# Antibody Fv design against a DUF1127 protein

The target was a DUF1127 domain-containing protein from Rhodobacterales.

Target sequence: MACATNIHSPQARAADRLAAWWDTLQEAINRRLMMRRTVRELNQLSDRELSDLGIARYEIRRIAWHAAYGK

Starting Fv, numbered sequentially along each chain: VH: QVQLQQSGPGLVKPSQTLSLTCGISGDSVSNSGARWNWLRQSPSRGLEWLGRTNYRSSWRNDYAVSMKSRITINPDTSRNQFSLQLNSVTPEDTAVYYCARGGGGSLRPGRSGLAVWGRGTLVTVSS VL: QSVLTQPPSASGTPGQRVTISCSGSSSDGVYIPPNWYQQVPGKPPKLLIYYYDKRPSGVSDRFSGSKSGTSASLAISGLQSEDEADYYCEALSIRRKRWVFGGGTKLTVL

Folding the sequences together gives this model.
């Protein structure tokens, strides 16, 4: 039964690459879920509530994109 | 260049009404591209938004939920100013009070930010 | 108690780069990139960064904003003694239906 032996073994490097890939995939999923939630939550607000926040309804997808993916 | 000038008393007794005024130069209180805000700042609670008034087809007001029962913000077009009234004050209302203009999109403080501020008025609520 | 969490203090030496974080709970909904304010003692707050990444005229390009997930950062490069101040973020809380401020960060220049 192989345990992690050291960082130079081929098995340790492969495991590290798989973990990094998994972290990248999880981040991509989290960003997409964040965008979808933001669109849903903002669309539930009334036109008056959006106006009070300084948001036009046509801007919601752009704002959600910036919230999820923007720098 | 827009400037804001605050005035009002610095000492108010508990249970009384705090009343402050913010004069505007270089812009109009009825400018539909602007929002006129009151905020306050204390060591215990930091910076708090209290409310705003703005003109968009009609006068609109929005107040912080915690303040709604006690606060009134009124525009005065003839003097080009807007006021803050806060009823039934307690020592917890002791703070530096600021007026501020939202610009560059003329929205609530968050989206376009508050680019123009008054100098602040320390209001102490004490017997 | 602030909806937005900022470290209470930060420090750096002249010429270095300092970052100040601002993060919100994902349970409060989504935060768009925050506005940032500088407050020198005895003066009102001054807008540094607004609406994503814009700077008002007169604000040095040493100040920049960035974002990662629900966390945002203000970066100050080429740190100078006059940068010693309190720094506040402001961001949207959809659940509260309002823009909210962070608790502030006191920056000390060593």
């Amino acid at each position: 039964m192989a345990c992690a032996t050291n960082i130079h073994s081929p098995q340790a490097r492969a495991a590290d690459r798989l973990a990094a890939w998994w972290d990248t995939l999880q981040e991509a999923i989290n960003r997409r879920l964040m965008m979808r939630r933001t669109v849903r939550e903002l669309n539930q607000l009334s036109d008056r509530e959006l106006s009070d926040l300084g948001i036009a309804r046509y801007e919601i997808r752009r704002i959600a994109w910036h919230a999820a993916y923007g720098k | 260049q827009v400037q804001l000038q605050q005035s009002g008393p610095g000492l108010v007794k508990p249970s009384q009404t705090l009343s402050l005024t913010c004069g505007i130069s270089g812009d109009s209180v009825s400018n539909s591209g602007a929002r006129w805000n009151w905020l306050r700042q204390s060591p215990s609670r930091g910076l708090e938004w209290l409310g705003r008034t703005n003109y968009r087809s009609s006068w609109r007001n929005d107040y912080a939920v915690s303040m709604k029962s006690r606060i009134t913000i009124n525009p005065d077009t003839s003097r080009n100013q807007f006021s803050l009234q806060l009823n039934s004050v307690t020592p917890e209302d002791t703070a530096v009070y600021y007026c501020a203009r939202g610009g560059g999109g003329s929205l609530r403080p968050g989206r376009s930010g508050l680019a123009v501020w008054g100098r602040g008025t320390l209001v102490t609520v004490s017997s | 108690q602030s909806v937005l969490t900022q470290p209470p203090s930060a420090s750096g030496t002249p010429g270095q780069r300092v970052t100040i974080s601002c993060s919100g709970s994902s349970s409060d909904g989504v935060y768009i990139p925050p506005n940032w304010y500088q407050q020198v003692p005895g003066k009102p707050p001054k807008l540094l960064i607004y609406y994503y990444d814009k700077r008002p005229s007169g604000v040095s390009d040493r100040f920049s904003g960035s974002k990662s997930g629900t966390s945002a950062s203000l970066a100050i490069s080429g740190l100078q003694s006059e940068d010693e101040a309190d720094y506040y973020c402001e961001a949207l809380s959809i659940r509260r239906k309002r823009w909210v401020f962070g608790g502030g960060t006191k920056l000390t220049v060593l």

All structures and binding effects here came from computation, not measurement.

## The VL loops and CDR-H3

The first variant was VL I32L/I94P. VL I32 had rested against target I63, and VL I94 against target E41 and L42. The variant scored above the starting design and became the parent sequence. VL P94 kept both partners, VL L32 reached target L42 as well as I63, and VL R95 gained a salt bridge to target E41. A closer fit to this helix may have helped, though neither swap was tested alone.

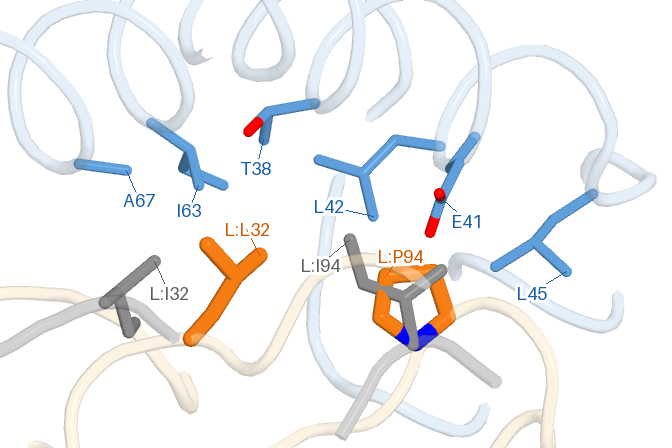
VL I32L/I94P, with old side chains gray, new ones orange, and target residues including E41, L42 and I63 blue. Dashes in these pictures mark polar contacts in a single prediction; the text counts only contacts that most of the models share.

VH L107Y replaced a leucine lying against target I55 and I63. Computed binding went up, and the swap was kept. The tyrosine had no stable partner, although VL Y52 now met target K71, so the contacts did not clearly explain the gain.

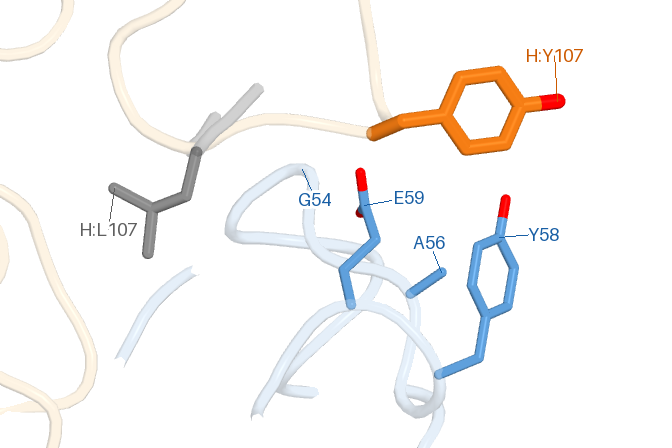
VH L107Y near target G54, Y58 and E59, with the old binder overlaid on the new pose.

## Around target E49–G54

VH R35Y/Y107L restored that leucine and replaced an arginine hydrogen-bonded to the backbone of target S51 and D52. It ranked far lower than the parent sequence, with no reliable pose. Beyond undoing the previous gain, it probably lost bonds that arginine is well shaped to donate.

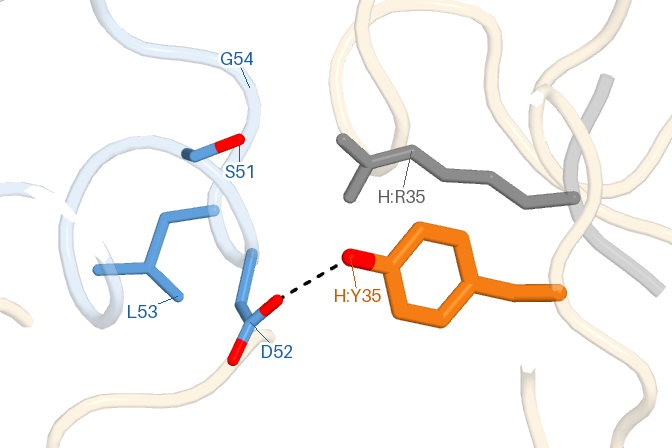
VH R35Y beside target S51–G54.

In VH S106R with VL K97E, the serine had grazed target G54 and I55, while the lysine had lain along target L45 and formed a salt bridge with E49. Computed binding fell sharply, and the Fv could not be placed with confidence. Repulsion between the new glutamate and target E49 was a plausible cause, but the bulky arginine may have contributed.

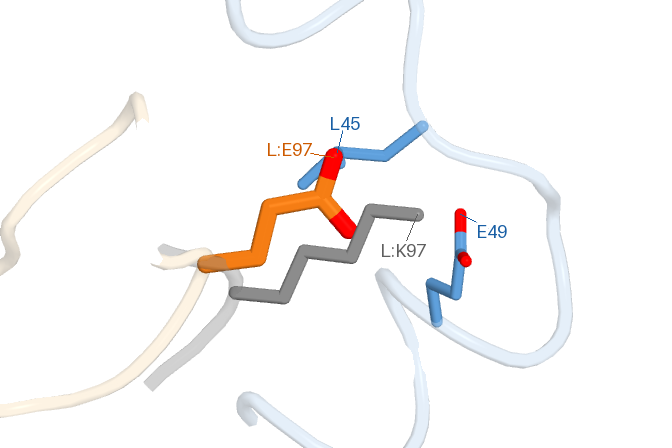
VL K97E near target L45 and E49, with the variant overlaid on the earlier pose.

## CDR-L1 and CDR-H3

VH Y107S with VL V30Q replaced the unpartnered tyrosine and a valine nestled against target R37, T38 and E41. The pair was predicted to be very harmful. The serine found no lasting contact, and the glutamine only brushed target M34. A longer, polar side chain may have fitted the helix poorly, though its effect could not be separated from losing the tyrosine.

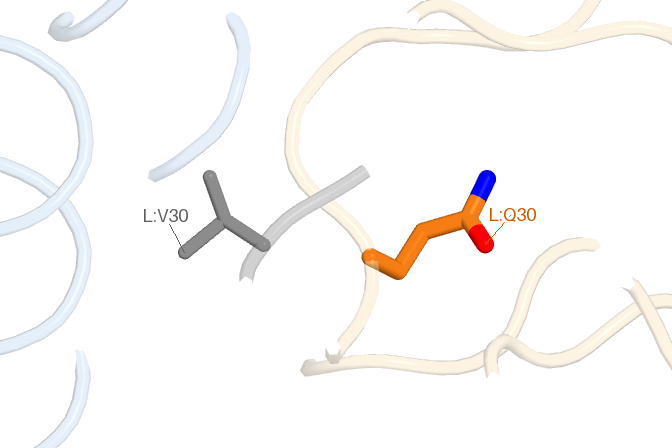
VL V30Q, with the old binder overlaid on the new pose.

Next came VH G113R with VL P33E. The glycine had no regular partner, and the proline had touched target A67. This variant ranked higher and became the parent sequence. The new residues hardly met the target, with only VL E33 skimming I63. However, VH Y107 settled against target R62 and VH R111 hydrogen-bonded to the target G54 backbone, suggesting an indirect benefit through CDR-H3.

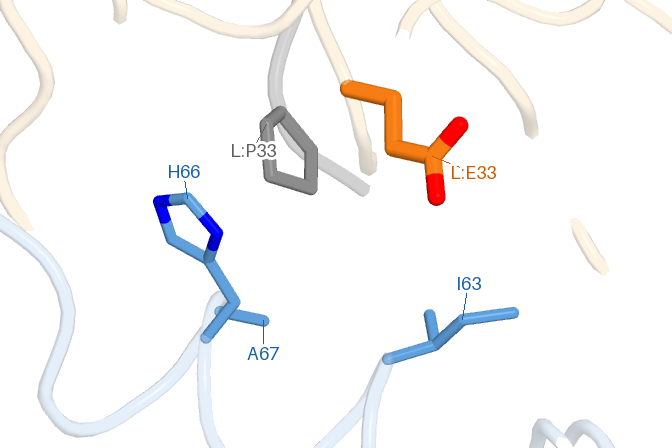
VL P33E beside target I63, H66 and A67.

## Target D52, target K71 and the surrounding Fv loops

VH R35M/R108G replaced two arginines, the first bonded to the backbone of target S51 and D52, the second without a consistent contact. It scored below the parent sequence. VH M35 only grazed target D52 and L53, and its side chain's inability to donate hydrogen bonds offered a likely explanation.

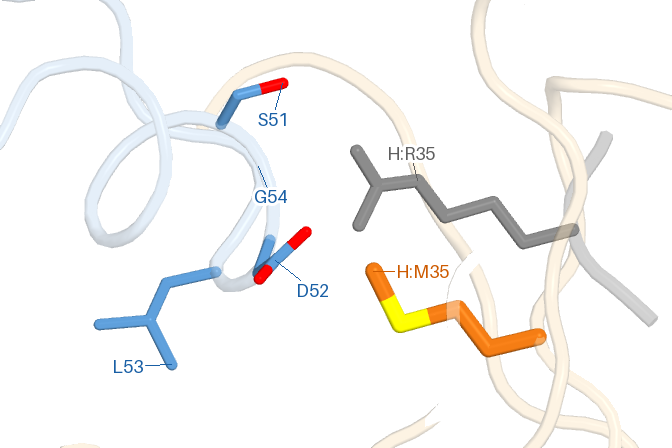
VH R35M beside target S51–G54.

VH R108G was also paired with VL D53Q, where the aspartate had leaned on target K71. Computed binding went down. The glutamine scarcely reached that lysine, and VH R111 lost its salt bridge to target E59. Either removing a negative charge near the lysine or loosening CDR-H3 could have been responsible.

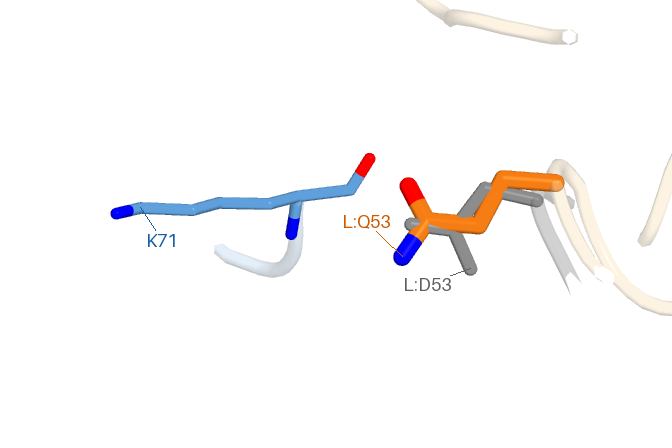
VL D53Q beside target K71.

VH R52K/G105N changed an arginine salt-bridged to target D52 and a glycine lightly touching target G54. The swaps were predicted to be harmless, but brought no gain and were not kept. The asparagine made no stable contact, while the lysine preserved the salt bridge, suggesting that either positive side chain could serve.

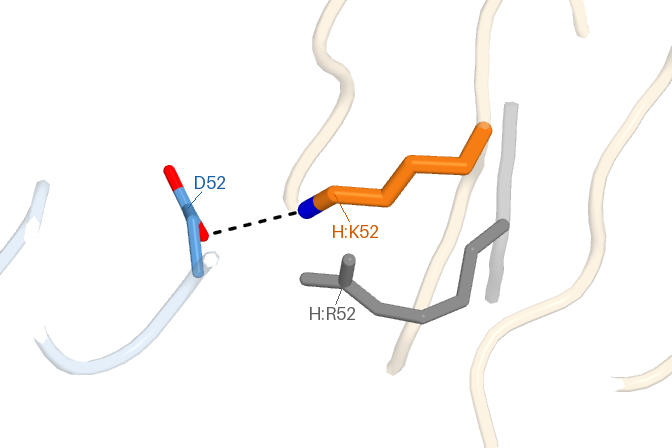
VH R52K beside target D52.

VH R35M then appeared alone, again replacing the arginine that held the backbone of target S51 and D52. It ranked lower than the parent sequence. Methionine still lay against target D52, but packing apparently could not replace the hydrogen bonds. This swap was therefore enough to account for the drop with VH R35M/R108G.

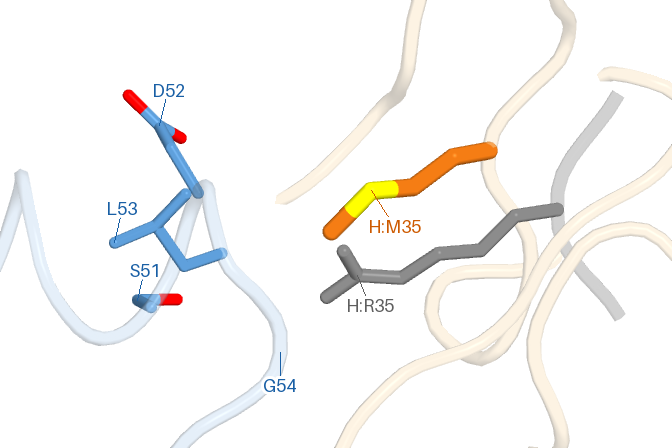
The single swap VH R35M near target S51–G54.

VH S32T/R108G altered two residues without lasting target contacts. It scored about level with the parent sequence, which was retained. Neither new residue engaged the target, and changes elsewhere seemed to balance: VH R60, for example, took over from VH R52 in the salt bridge to target D52. This hinted that VL D53Q had been the costlier half of its pair with VH R108G.

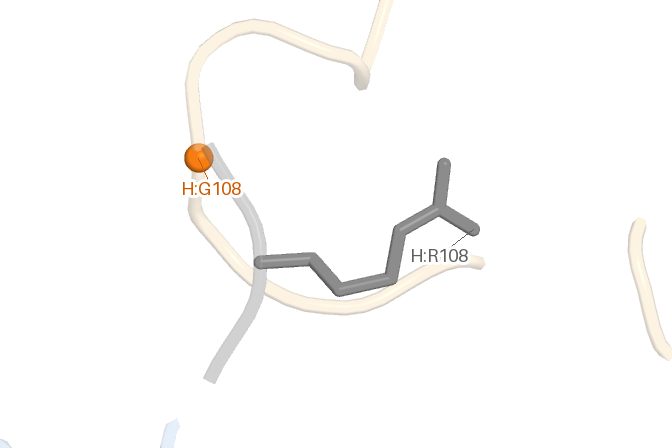
The site of VH R108G.

VH R35M/A115D combined the swap at the arginine bonded to target S51 and D52 with one at an alanine lacking a regular partner. Computed binding dropped steeply. VH M35 rested on target D52, VH D115 found no partner, and the pose shifted. Since the loss exceeded that of VH R35M alone, the aspartate probably added harm, perhaps by disturbing the base of CDR-H3.

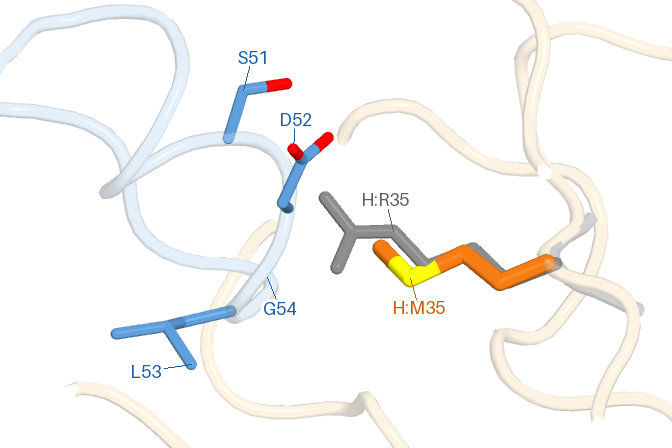
VH R35M near target S51–G54, with the old binder overlaid on the new pose.

## The CDR3 loops and CDR-L2

VH S112N replaced a serine that had no steady hold on the target. The ranking was essentially unchanged, and the swap was not carried forward. The asparagine likewise stayed unengaged. The salt bridge from VH R52 to target D52 disappeared, again suggesting that it was dispensable.

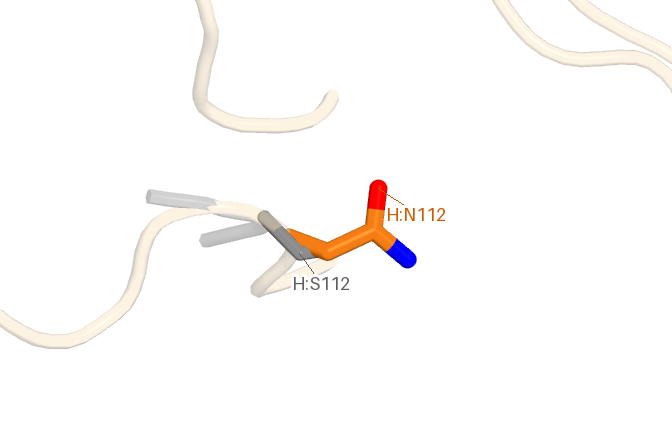
The site of VH S112N.

In VL D53W/R98W, the aspartate had touched target K71 and the arginine had just reached target L53. The variant scored far below the parent sequence and gave no trustworthy pose. Two large aromatics in place of charged residues may have crowded the interface or distorted the loops.

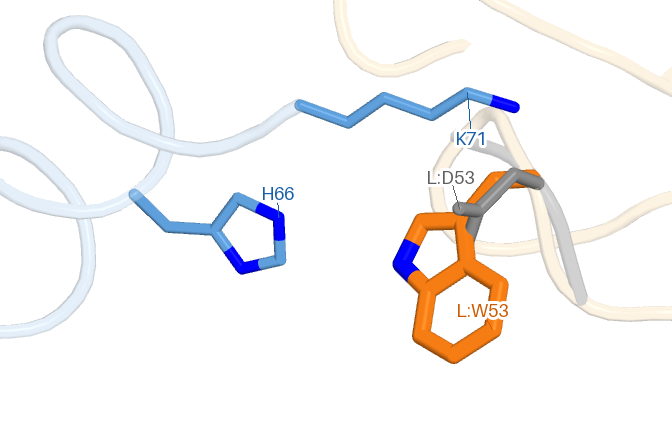
VL D53W near target H66 and K71, with the variant overlaid on the earlier pose.

VH S106W with VL Y51D replaced a serine skimming target G54 and E59 and a tyrosine lying against target H66. The combination was predicted to be strongly harmful. Neither new residue held a contact, the pose moved, and VH R35 lost its bonds to the target backbone. Added bulk in VH, lost aromatic packing in VL, or both could have displaced the Fv.

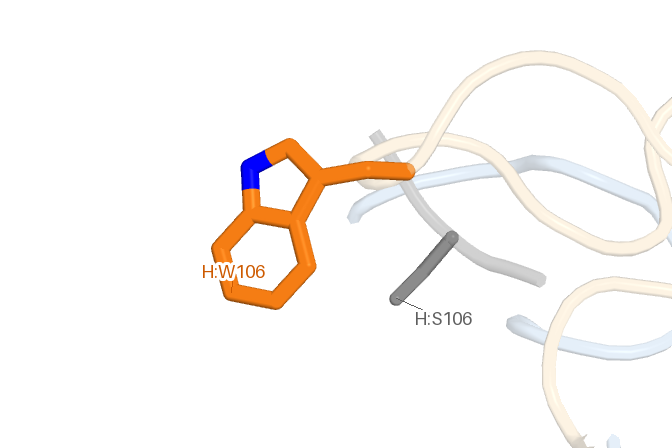
VH S106W, with the old binder overlaid on the new pose.

## The whole interface

The best design carried VH L107Y/G113R and VL I32L/P33E/I94P. It ranked far higher than the start, and its interface was predicted with moderate confidence.

Final sequence: VH: QVQLQQSGPGLVKPSQTLSLTCGISGDSVSNSGARWNWLRQSPSRGLEWLGRTNYRSSWRNDYAVSMKSRITINPDTSRNQFSLQLNSVTPEDTAVYYCARGGGGSYRPGRSRLAVWGRGTLVTVSS VL: QSVLTQPPSASGTPGQRVTISCSGSSSDGVYLEPNWYQQVPGKPPKLLIYYYDKRPSGVSDRFSGSKSGTSASLAISGLQSEDEADYYCEALSPRRKRWVFGGGTKLTVL

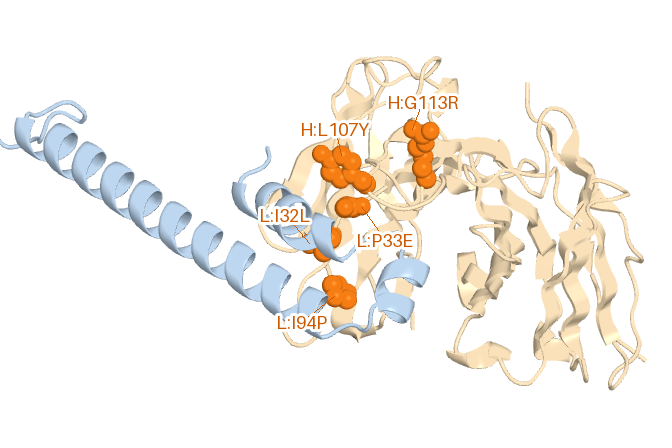
The final complex, with the target pale blue, the Fv pale orange and side chains that differ from the start as orange spheres.

In VH, the predictions most clearly favored arginine at 35, donating hydrogen bonds to the backbone of target S51 and D52. They preferred tyrosine to leucine at 107, which ended up beside target E59 along with VH R111, and accepted arginine or lysine at VH 52.

In VL, where all evidence came from paired swaps, they favored nonpolar V30, L32 and P94 against the target helix around T38–L42. The best model also had aromatic VL Y51 and Y52 on target H66, acidic VL D53 near target K71, and basic VL R95 and K97 opposite target E41 and E49.

The predictions argued against replacing VH R35 and, less certainly, against acids at VL 51, VL 97 or VH 115, glutamine at VL 30 or 53, bulk at VH 106, and tryptophans at VL 53 and 98.